# Reading a Nanobody Interface on Pectinesterase, One Replacement at a Time

The target was a pectinesterase from a flowering plant, possibly one domain of the full protein. Enzymes of this family remove methyl ester groups from pectin in the plant cell wall.

Target sequence: MRQFYTRCRVAGTVDFVFGNSAAVLHDTALVILPRQLRPEKGENDAVTAQGRTDPAQPTGIVLRGCSVNGSDEYMAMYRQRPEVHRVYLGRPWKEYSRTVYVGCTLAEIVQPQGWMPWSGDFALKTLYYGEFDSAGPGARDAGQRVKWSSQVPKDHVDVYSVANFIQGHEWIPKV

The binder was a nanobody, a single antibody domain that reaches its target mainly through three loops, CDR1, CDR2 and CDR3.

Starting binder sequence: EVQLVESGGGVVQPGGSLRLSCVASRIDIEYNMFAWYRQTPGNQRDWLATIRIRGGTNYADSVKGRFTVSRDNAKNTVYLQMNSLRPEDTALYYCRDSDFDYWGQGTLVTVSS

Structure prediction before any mutation:
């Protein structure tokens, strides 16, 4: 299944963008909310949990021109105790998890490591987690990202365009 | 159909400046990422600069500090300001919608004495 989301606002805490479609989120605000129970204590939050199980599956979550930030309430708690309010770009729900951020703006709440494991070393040798042209305080130095993630080479990033990743010309209405 | 039309190319002396324009029709530039490329005979197109949906920019090392990409949403136009031009900047210059992979036909820039 192929999915395209544009100019939306999507909010949540953990794994709130998940599934195994070929999905592109485009020009979309990704908003971290306070946890429901004891929100002042914080937690590790992850934006995505991609579910690709086989390298032959043409699926993944691609975020193009999106932003990652906290709600006003989340940011107030973050500023009081930044050490317990940690956001990650994603974690691997399945073994061949694939998530790529292209040209996204990342607020300071995104941790230097960028990505978090699911459990132990599960999927760390088989996933593909990439960034290209990240901006904002959460973009950090690429060397601070976990070693099992990637900076997408400029000659390869075009495979994650709307046209190439989900064949958008075939089914997305032209504006 | 979607069209991207580059203009502003020409002949300029080394050290000079040019501003290229890319006018889009049937696509709204405000909501997509755009990029500039250049190509010399016998070579592949080289990426130069990208402007994101939210206005941030990124540049190839060969043009950092000399070239600036920008947009005017009201005119549906993406620009490339080229300063301190060098003979090696001589090329066909293309604009591209990086989300949907539309290309313009190119505008020629020649930097020579």
């Amino acid at each position: 299944m192929r999915q395209f989301y544009t100019r939306c606002r999507v909010a949540g805490t953990v794994d709130f963008v998940f599934g195994n479609s070929a999905a592109v989120l485009h020009d979309t605000a990704l908003v971290i909310l306070p946890r429901q129970l004891r929100p002042e204590k914080g937690e590790n939050d992850a934006v995505t949990a991609q579910g690709r199980t086989d390298p032959a599956q043409p699926t993944g979550i691609v975020l193009r021109g999106c932003s990652v930030n906290g709600s006003d309430e989340y940011m107030a708690m973050y500023r009081q105790r930044p050490e317990v309010h940690r956001v990650y770009l994603g974690r691997p729900w399945k073994e061949y998890s694939r998530t790529v951020y292209v040209g996204c703006t990342l607020a300071e709440i995104v941790q230097p490591q960028g990505w978090m494991p699911w459990s132990g070393d599960f999927a760390l040798k088989t996933l593909y987690y990439g960034e290209f042209d990240s901006a904002g305080p959460g973009a950090r130095d690429a060397g601070q990202r976990v070693k099992w993630s990637s900076q997408v080479p400029k000659d390869h990033v075009d495979v994650y365009s709307v046209a190439n990743f989900i064949q958008g010309h075939e089914w997305i209405p032209k504006v | 159909e979607v069209q991207l039309v580059e203009s502003g190319g020409g002949v300029v002396q080394p050290g000079g400046s040019l501003r290229l324009s890319c006018v889009a029709s049937r696509i709204d530039i405000e909501y997509n990422m755009f990029a500039w490329y250049r190509q010399t005979p016998g070579n592949q197109r080289d990426w130069l600069a990208t402007i994101r949906i939210r206005g941030g920019t990124n540049y190839a090392d060969s043009v950092k500090g000399r070239f600036t990409v920008s947009r005017d949403n009201a005119k549906n136009t993406v620009y490339l300001q080229m300063n301190s031009l060098r003979p090696e900047d001589t090329a066909l210059y293309y604009c591209r919608d990086s989300d949907f992979d539309y290309w313009g036909q190119g505008t020629l820039v020649t930097v020579s004495s």

Residues are numbered sequentially along each chain shown, not by an antibody scheme.

The site on the target mixed charge with greasy patches. R7, R64 and H169 lay near the acidic D27, D133 and D158, while V102, V162 and A163 offered nonpolar surface. In the starting model, the binder's CDR1 met R7 and H26, its CDR2 reached D27, G103 and D133, and its CDR3 ran along R64, V162 and H169.

Nothing here was measured: the structures were modelled, and each effect was worked out by comparing how a structure prediction model scored the interfaces. Each candidate was built on the current lead, the best design so far, which at first was the starting binder.

## 1. Y31→D + R54→V

Y31, in the binder's CDR1, lay against the target's R7, and its backbone hydrogen-bonded to H26. R54, in CDR2, formed a salt bridge with the target's D27. This candidate replaced both.

With Y31→D + R54→V, the binder's hold on the target was predicted to stay about the same, so the current lead was kept. The new D31 formed a salt bridge with R7 and kept the backbone bond to H26, but it also sat near D27, a like charge. V54 made only slight contact with T105. Perhaps the salt bridge gained at 31 offset the one lost at 54, though the pair was never separated.

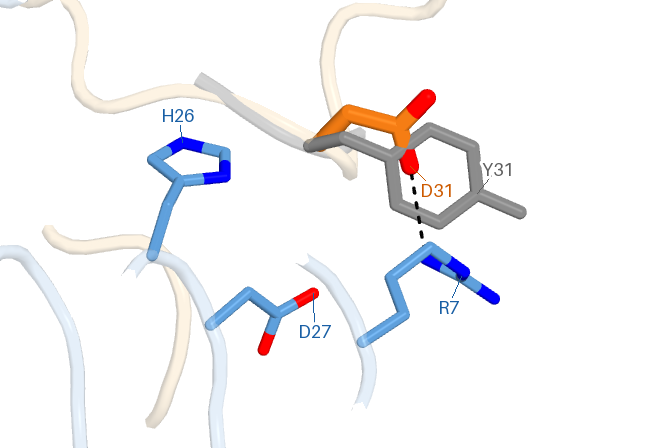
Close-up of Y31→D with the target's R7, H26 and D27 (old side chain gray, new one orange, target residues blue). In every panel, a dashed line is a polar contact in that particular model; a bond that most other predictions lack is treated as absent in the text.

## 2. N32→L

N32, in CDR1, hydrogen-bonded to the target's H26. Leucine is similar in size but nonpolar.

So, the N32→L variant versus the current lead: the variant was predicted to bind much more weakly, and it was dropped. The model could not place L32 with confidence, so there were no new contacts to read. The likely problem is a greasy side chain where a polar one had been.

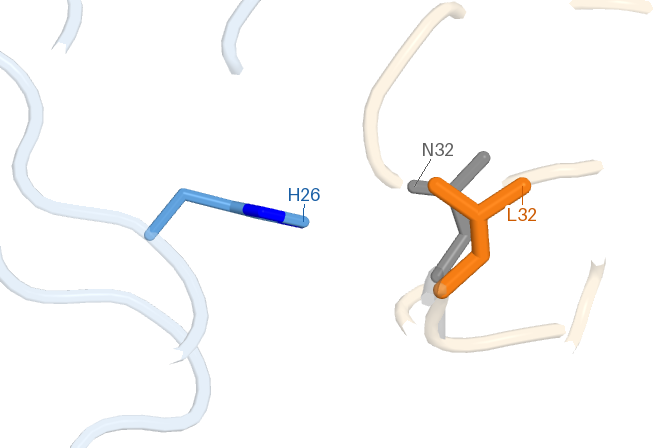
Close-up of N32→L beside the target's H26.

## 3. R54→L

This candidate returned to R54, the CDR2 partner of the target's D27, and changed it alone, to leucine.

With R54→L introduced, the predicted verdict for binding was impairment, and the current lead stayed in place. L54 had no reliable position in the model. Leucine cannot form a salt bridge with D27, which may explain the loss. V54 could not either, but it had come together with a new charged partner for R7.

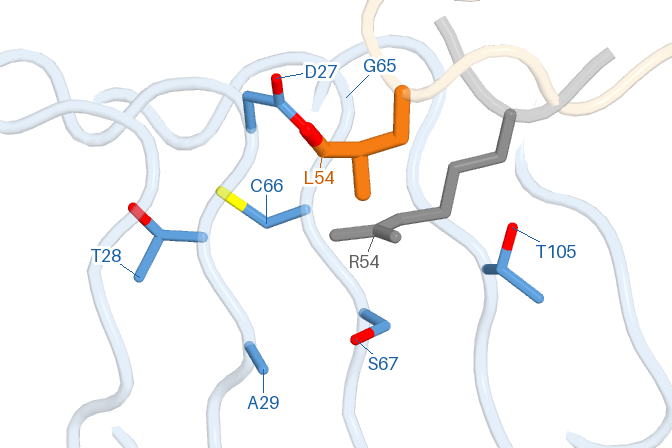
Close-up of R54→L near the target's D27, T28, A29, G65, C66, S67 and T105.

## 4. E30→R

E30, in CDR1, had no steady contact with the target. The replacement swapped its negative charge for a positive one.

E30→R, the predicted call: much worse. The current lead was kept. The model settled on no dependable placement for R30, and since E30 had touched nothing steadily, the contacts do not explain the result. The reversed charge is the only plain clue.

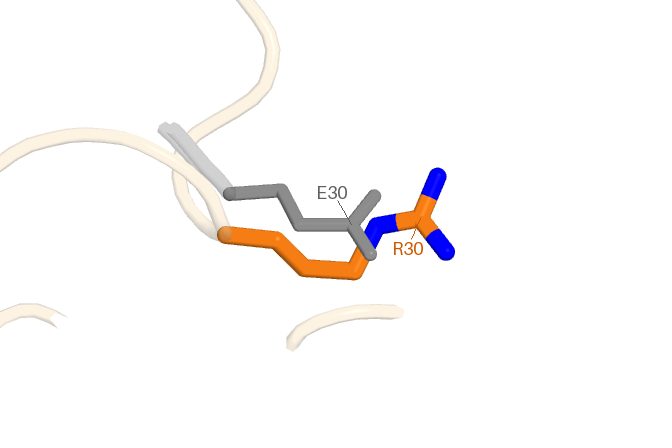
Close-up of E30→R, with no target residue close enough to be drawn.

## 5. D101→N

D101, in CDR3, hydrogen-bonded to the target's S161 and lay against A163. Asparagine is nearly the same size but carries no charge.

If D101→N had to be summed up in a word, the prediction would say "worse", and the candidate was set aside. N101 could not be positioned confidently. Because size barely changed, the lost negative charge is the likeliest reason, though no contact shows it directly.

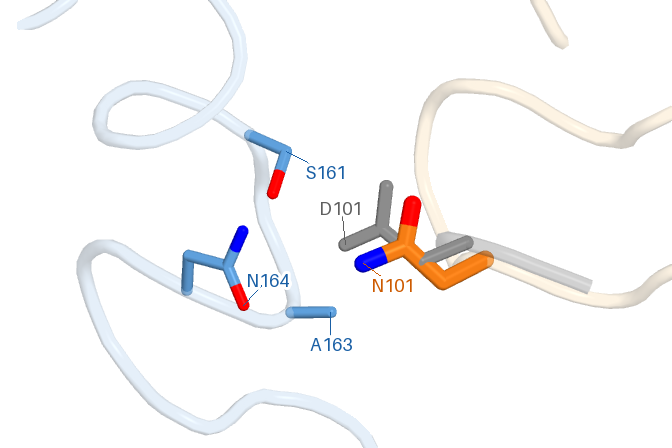
Close-up of D101→N with the target's S161, A163 and N164.

## 6. N58→L + F100→L

N58, in CDR2, touched the target's D133 and hydrogen-bonded to it. F100, in CDR3, rested on V162 and H169, and its backbone hydrogen-bonded to H169. Both became leucine.

With N58→L + F100→L, the binder's hold on the target was predicted to loosen greatly, so the current lead did not change. Neither leucine was placed with any certainty. One replacement removed a polar group and the other an aromatic ring; either loss could matter, and this candidate cannot say which did.

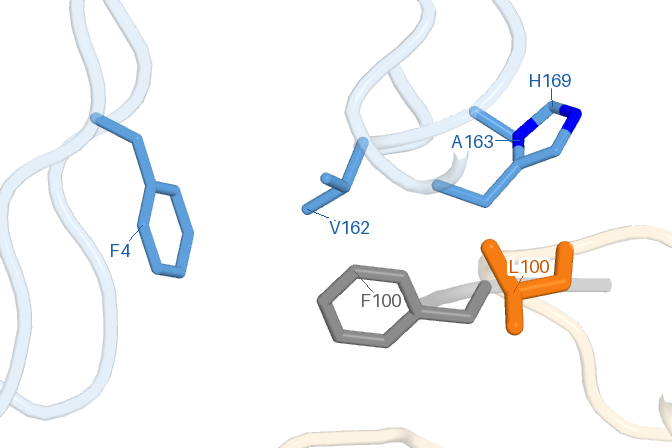
Close-up of F100→L with the target's F4, V162, A163 and H169.

## 7. Y31→V + R52→F

Y31 still lay on the target's R7, with its backbone bonded to H26. R52, in CDR2, touched G103, formed a salt bridge with D133 and hydrogen-bonded to that residue's backbone. Here valine replaced the tyrosine and phenylalanine the arginine.

So, the Y31→V + R52→F variant versus the current lead: the variant was predicted to bind far tighter, and it became the new lead. The whole pose shifted. F52 now lay against the target's F132, K154 and V157, while V31 kept the backbone bond to H26 and touched H26 and D27. Nearby, M33 moved from R64 to D158, and I53 exchanged H26 and D27 for R64 and G103. An aromatic ring suits a patch containing F132 and V157, but the gain belongs to the pair.

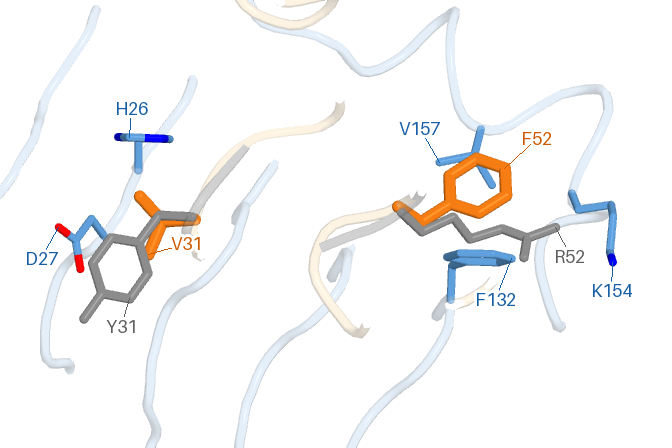
Close-up of R52→F and Y31→V, with the old binder laid onto the new pose, beside the target's H26, D27, F132, K154 and V157.

## 8. N32→S + F52→M

In the new lead, N32 still hydrogen-bonded to the target's H26, and F52 covered F132, K154 and V157. Serine is smaller but polar; methionine is nonpolar but has no ring.

With N32→S + F52→M introduced, the predicted verdict for binding was severe impairment, and the lead was unchanged. The model gave no trustworthy position for either new residue. The missing ring at 52 is a plausible cause, but two residues changed at once.

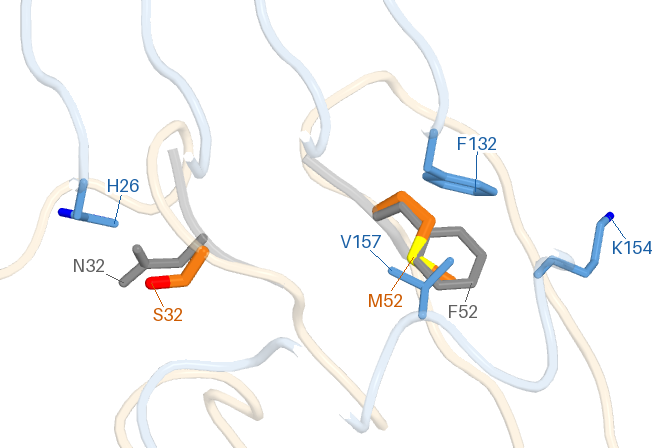
Close-up of F52→M and N32→S, laid onto the earlier design's pose, with the target's H26, F132, K154 and V157.

## 9. D99→E

D99, in CDR3, formed a salt bridge with the target's R64 and lay against it, while backbone-to-backbone hydrogen bonds joined it to V162 and A163. Glutamate keeps the charge on a longer side chain.

D99→E, the predicted call: better. This replacement was carried forward into a new lead. E99 kept the salt bridge and the backbone bonds, then added contact with H26 and V162 and a side-chain hydrogen bond to V162's backbone. V31 lost its contact with H26. The extra length probably let the same charge reach more of the target.

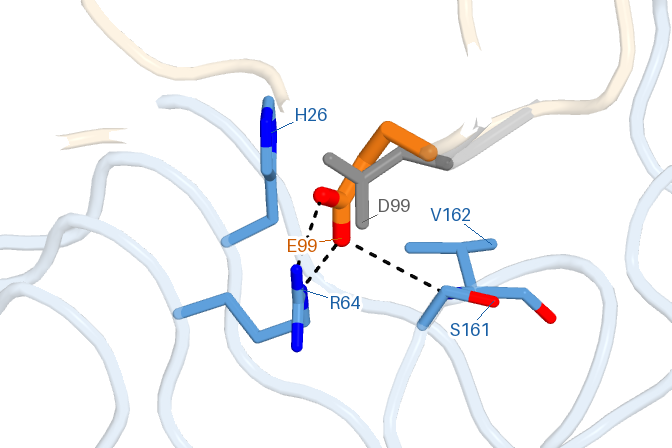
Close-up of D99→E with the target's H26, R64, S161 and V162.

## 10. F52→L

F52 lay against the target's F132, K154 and V157. This candidate changed it alone, to leucine, which is nonpolar but smaller and not aromatic.

If F52→L had to be summed up in a word, the predicted one would be "worse", and by a large margin. The lead kept F52. L52 still touched F132 but lost K154 and V157. Around it, N58 lost its contacts with K154 and D155, and I53 its contact with G65. Greasiness alone was apparently not enough; the larger, flat ring seems to cover this patch better.

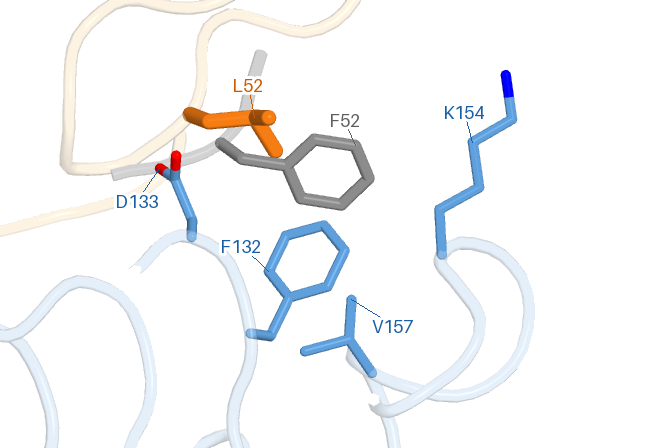
Close-up of F52→L with the target's F132, D133, K154 and V157.

## 11. N32→S + R54→G

N32 hydrogen-bonded to the target's H26. R54, in the shifted pose, no longer paired with D27 but lay against G103 and D133. Serine and glycine replaced them.

With N32→S + R54→G, the binder's hold on the target was predicted to be about unchanged, and the lead stayed as it was. S32 had no steady contact, and G54 only grazed G103 and D133. E99 lost its contact with H26, while V31 regained one there and G56's backbone bonded to D133. These small gains may have balanced the losses.

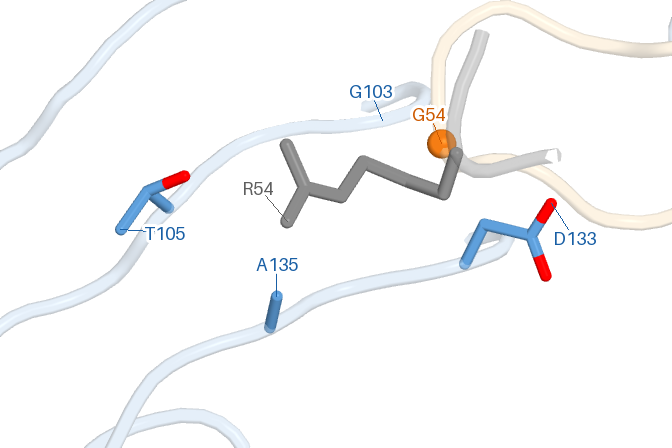
Close-up of R54→G with the target's G103, T105, D133 and A135.

## 12. Y102→W

Y102, in CDR3, lay against the target's K174. Tryptophan is a larger aromatic residue.

So, the Y102→W variant versus the current lead: the two were predicted to bind about equally, and the lead kept its tyrosine. W102 held the same contact with K174, and the binder's E1 gained one there too. One aromatic ring probably served about as well as the other.

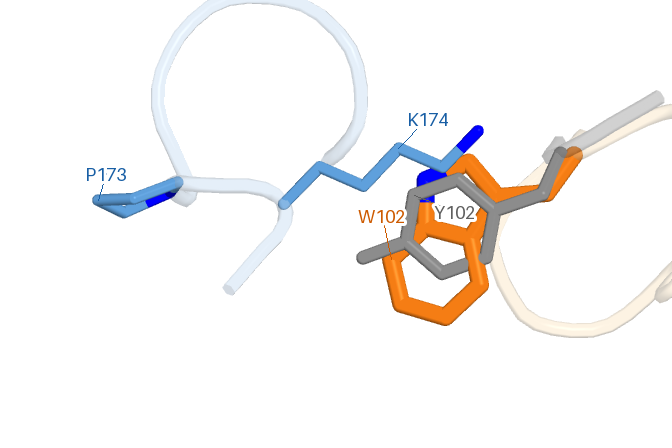
Close-up of Y102→W with the target's P173 and K174.

## 13. E99→S

E99 formed the salt bridge with the target's R64, touched H26 and V162, and bonded to the backbones of V162 and A163. Serine is much shorter and uncharged.

With E99→S introduced, the predicted verdict for binding was severe impairment, so E99 stayed in the lead. No confident placement emerged for S99. Serine cannot form a salt bridge with R64, which is the likeliest reason.

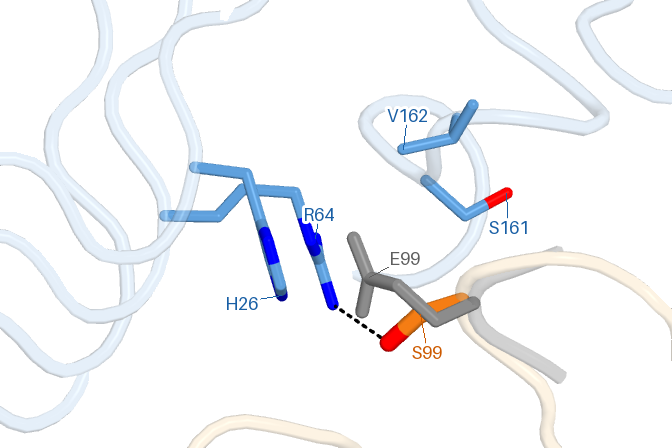
Close-up of E99→S with the target's H26, R64, S161 and V162.

## 14. I53→L

I53, in CDR2, touched the target's R64, G65 and G103. Leucine has the same size and greasiness in a different shape.

I53→L, the predicted call: no real difference. The lead was not changed. L53 kept R64 but lost the two glycines, while V31 gained contact with H26. The close likeness of the two side chains probably accounts for the small effect.

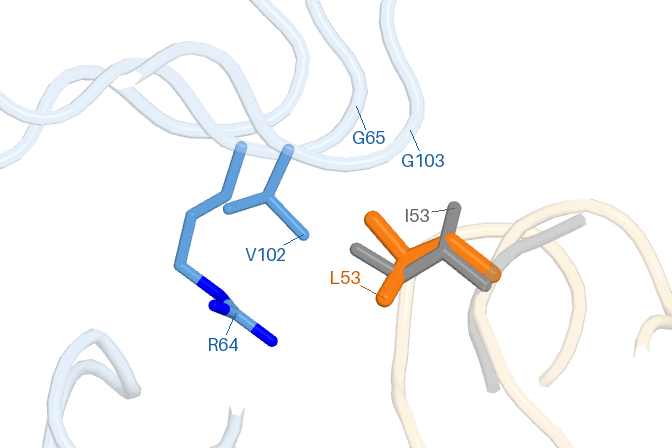
Close-up of I53→L with the target's R64, G65, V102 and G103.

## 15. V31→F

V31, in CDR1, lay against the target's D27, and its backbone hydrogen-bonded to H26. Phenylalanine added a bulky ring.

If V31→F had to be summed up in a word, the predicted one would be "neutral", and V31 remained in the lead. F31 kept both contacts and added G65, and R54 reached A135, but E99 lost its side-chain bond to V162's backbone. The gains and the loss may have cancelled out.

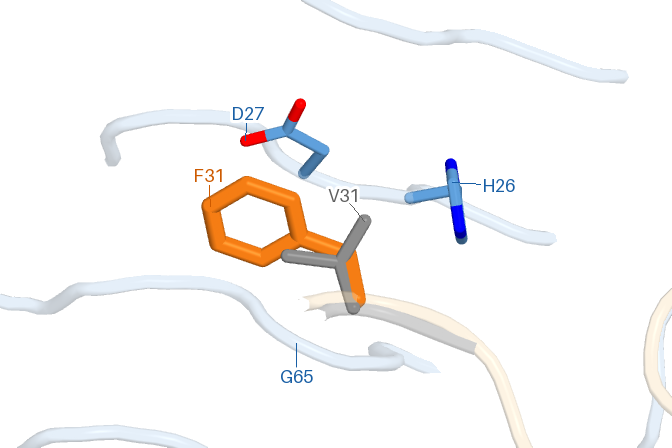
Close-up of V31→F with the target's H26, D27 and G65.

## 16. I29→V + E99→D

I29, in CDR1, had no steady contact with the target. E99 held R64 and its neighbors as before. Valine and aspartate, each one carbon shorter, replaced them.

With I29→V + E99→D, the binder's hold on the target was predicted to loosen, and the lead was kept. V29 still touched nothing steadily. D99 kept the salt bridge and the backbone bonds but lost H26, V162 and the side-chain bond to V162's backbone. The shorter acid is the likelier cause, since it undid the earlier gain in contacts, though I29→V was not tested alone.

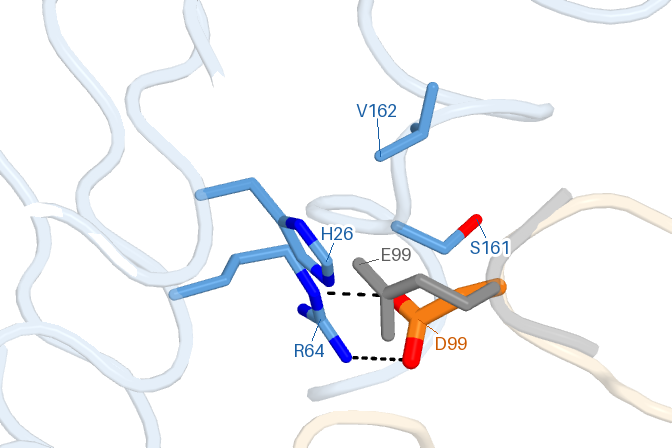
Close-up of E99→D with the target's H26, R64, S161 and V162.

## 17. N58→Y + F100→S

N58 touched the target's K154 and hydrogen-bonded to D155. F100 lay among F4, H26 and V162. Tyrosine brought bulk to the first position, and serine removed it from the second.

So, the N58→Y + F100→S variant versus the current lead: the variant was predicted to bind far more weakly, and it was dropped. Neither new residue could be placed reliably. Small, polar serine is a poor substitute for a ring in a largely nonpolar pocket, but the share owed to each change is unknown.

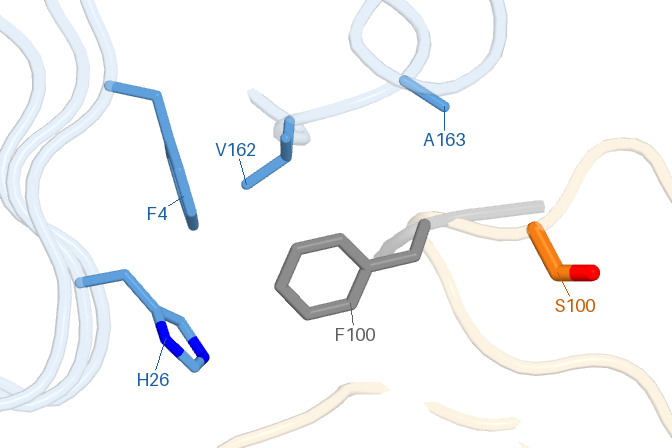
Close-up of F100→S, laid onto the earlier design's pose, with the target's F4, H26, V162 and A163.

## The final design

The best design overall was the lead set by D99→E, which also carried Y31→V and R52→F. It was predicted to bind far better than the starting binder, through an interface modelled with confidence.

Final binder sequence: EVQLVESGGGVVQPGGSLRLSCVASRIDIEVNMFAWYRQTPGNQRDWLATIFIRGGTNYADSVKGRFTVSRDNAKNTVYLQMNSLRPEDTALYYCRDSEFDYWGQGTLVTVSS

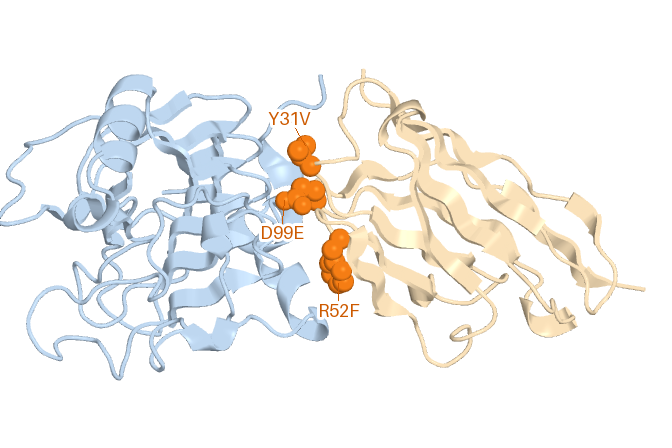
The whole final complex, with the target pale blue, the binder pale orange and the side chains that differ from the start shown as orange spheres.

## What this target wants from a binder

The predictions favor an aromatic side chain at position 52, against the target's F132, K154 and V157. Leucine alone there was much worse, and methionine failed in a pair.

At 99 they favor a long acid that pairs with R64 and reaches V162. Aspartate kept the charge but did less, and serine was much worse.

F100 probably matters as a ring among F4, H26 and V162, and N58 as a modest polar group near K154 and D155. These two were only ever changed together, so their shares remain open.

Position 32 favors a polar residue: leucine was much worse, while serine was tolerated beside a second change. D101 appears to need its negative charge, and E30 should not become arginine, although the contacts do not say why.

Other positions were more forgiving. Position 31 accepted valine or phenylalanine, 53 accepted isoleucine or leucine, and 102 accepted tyrosine or tryptophan. Position 54 depended on its surroundings: leucine hurt in the original pose, while valine and glycine passed in pairs.

The things to avoid, then, are swapping the ring at 52 for a smaller greasy chain, shortening or neutralizing the acid at 99, and putting a greasy residue at 32.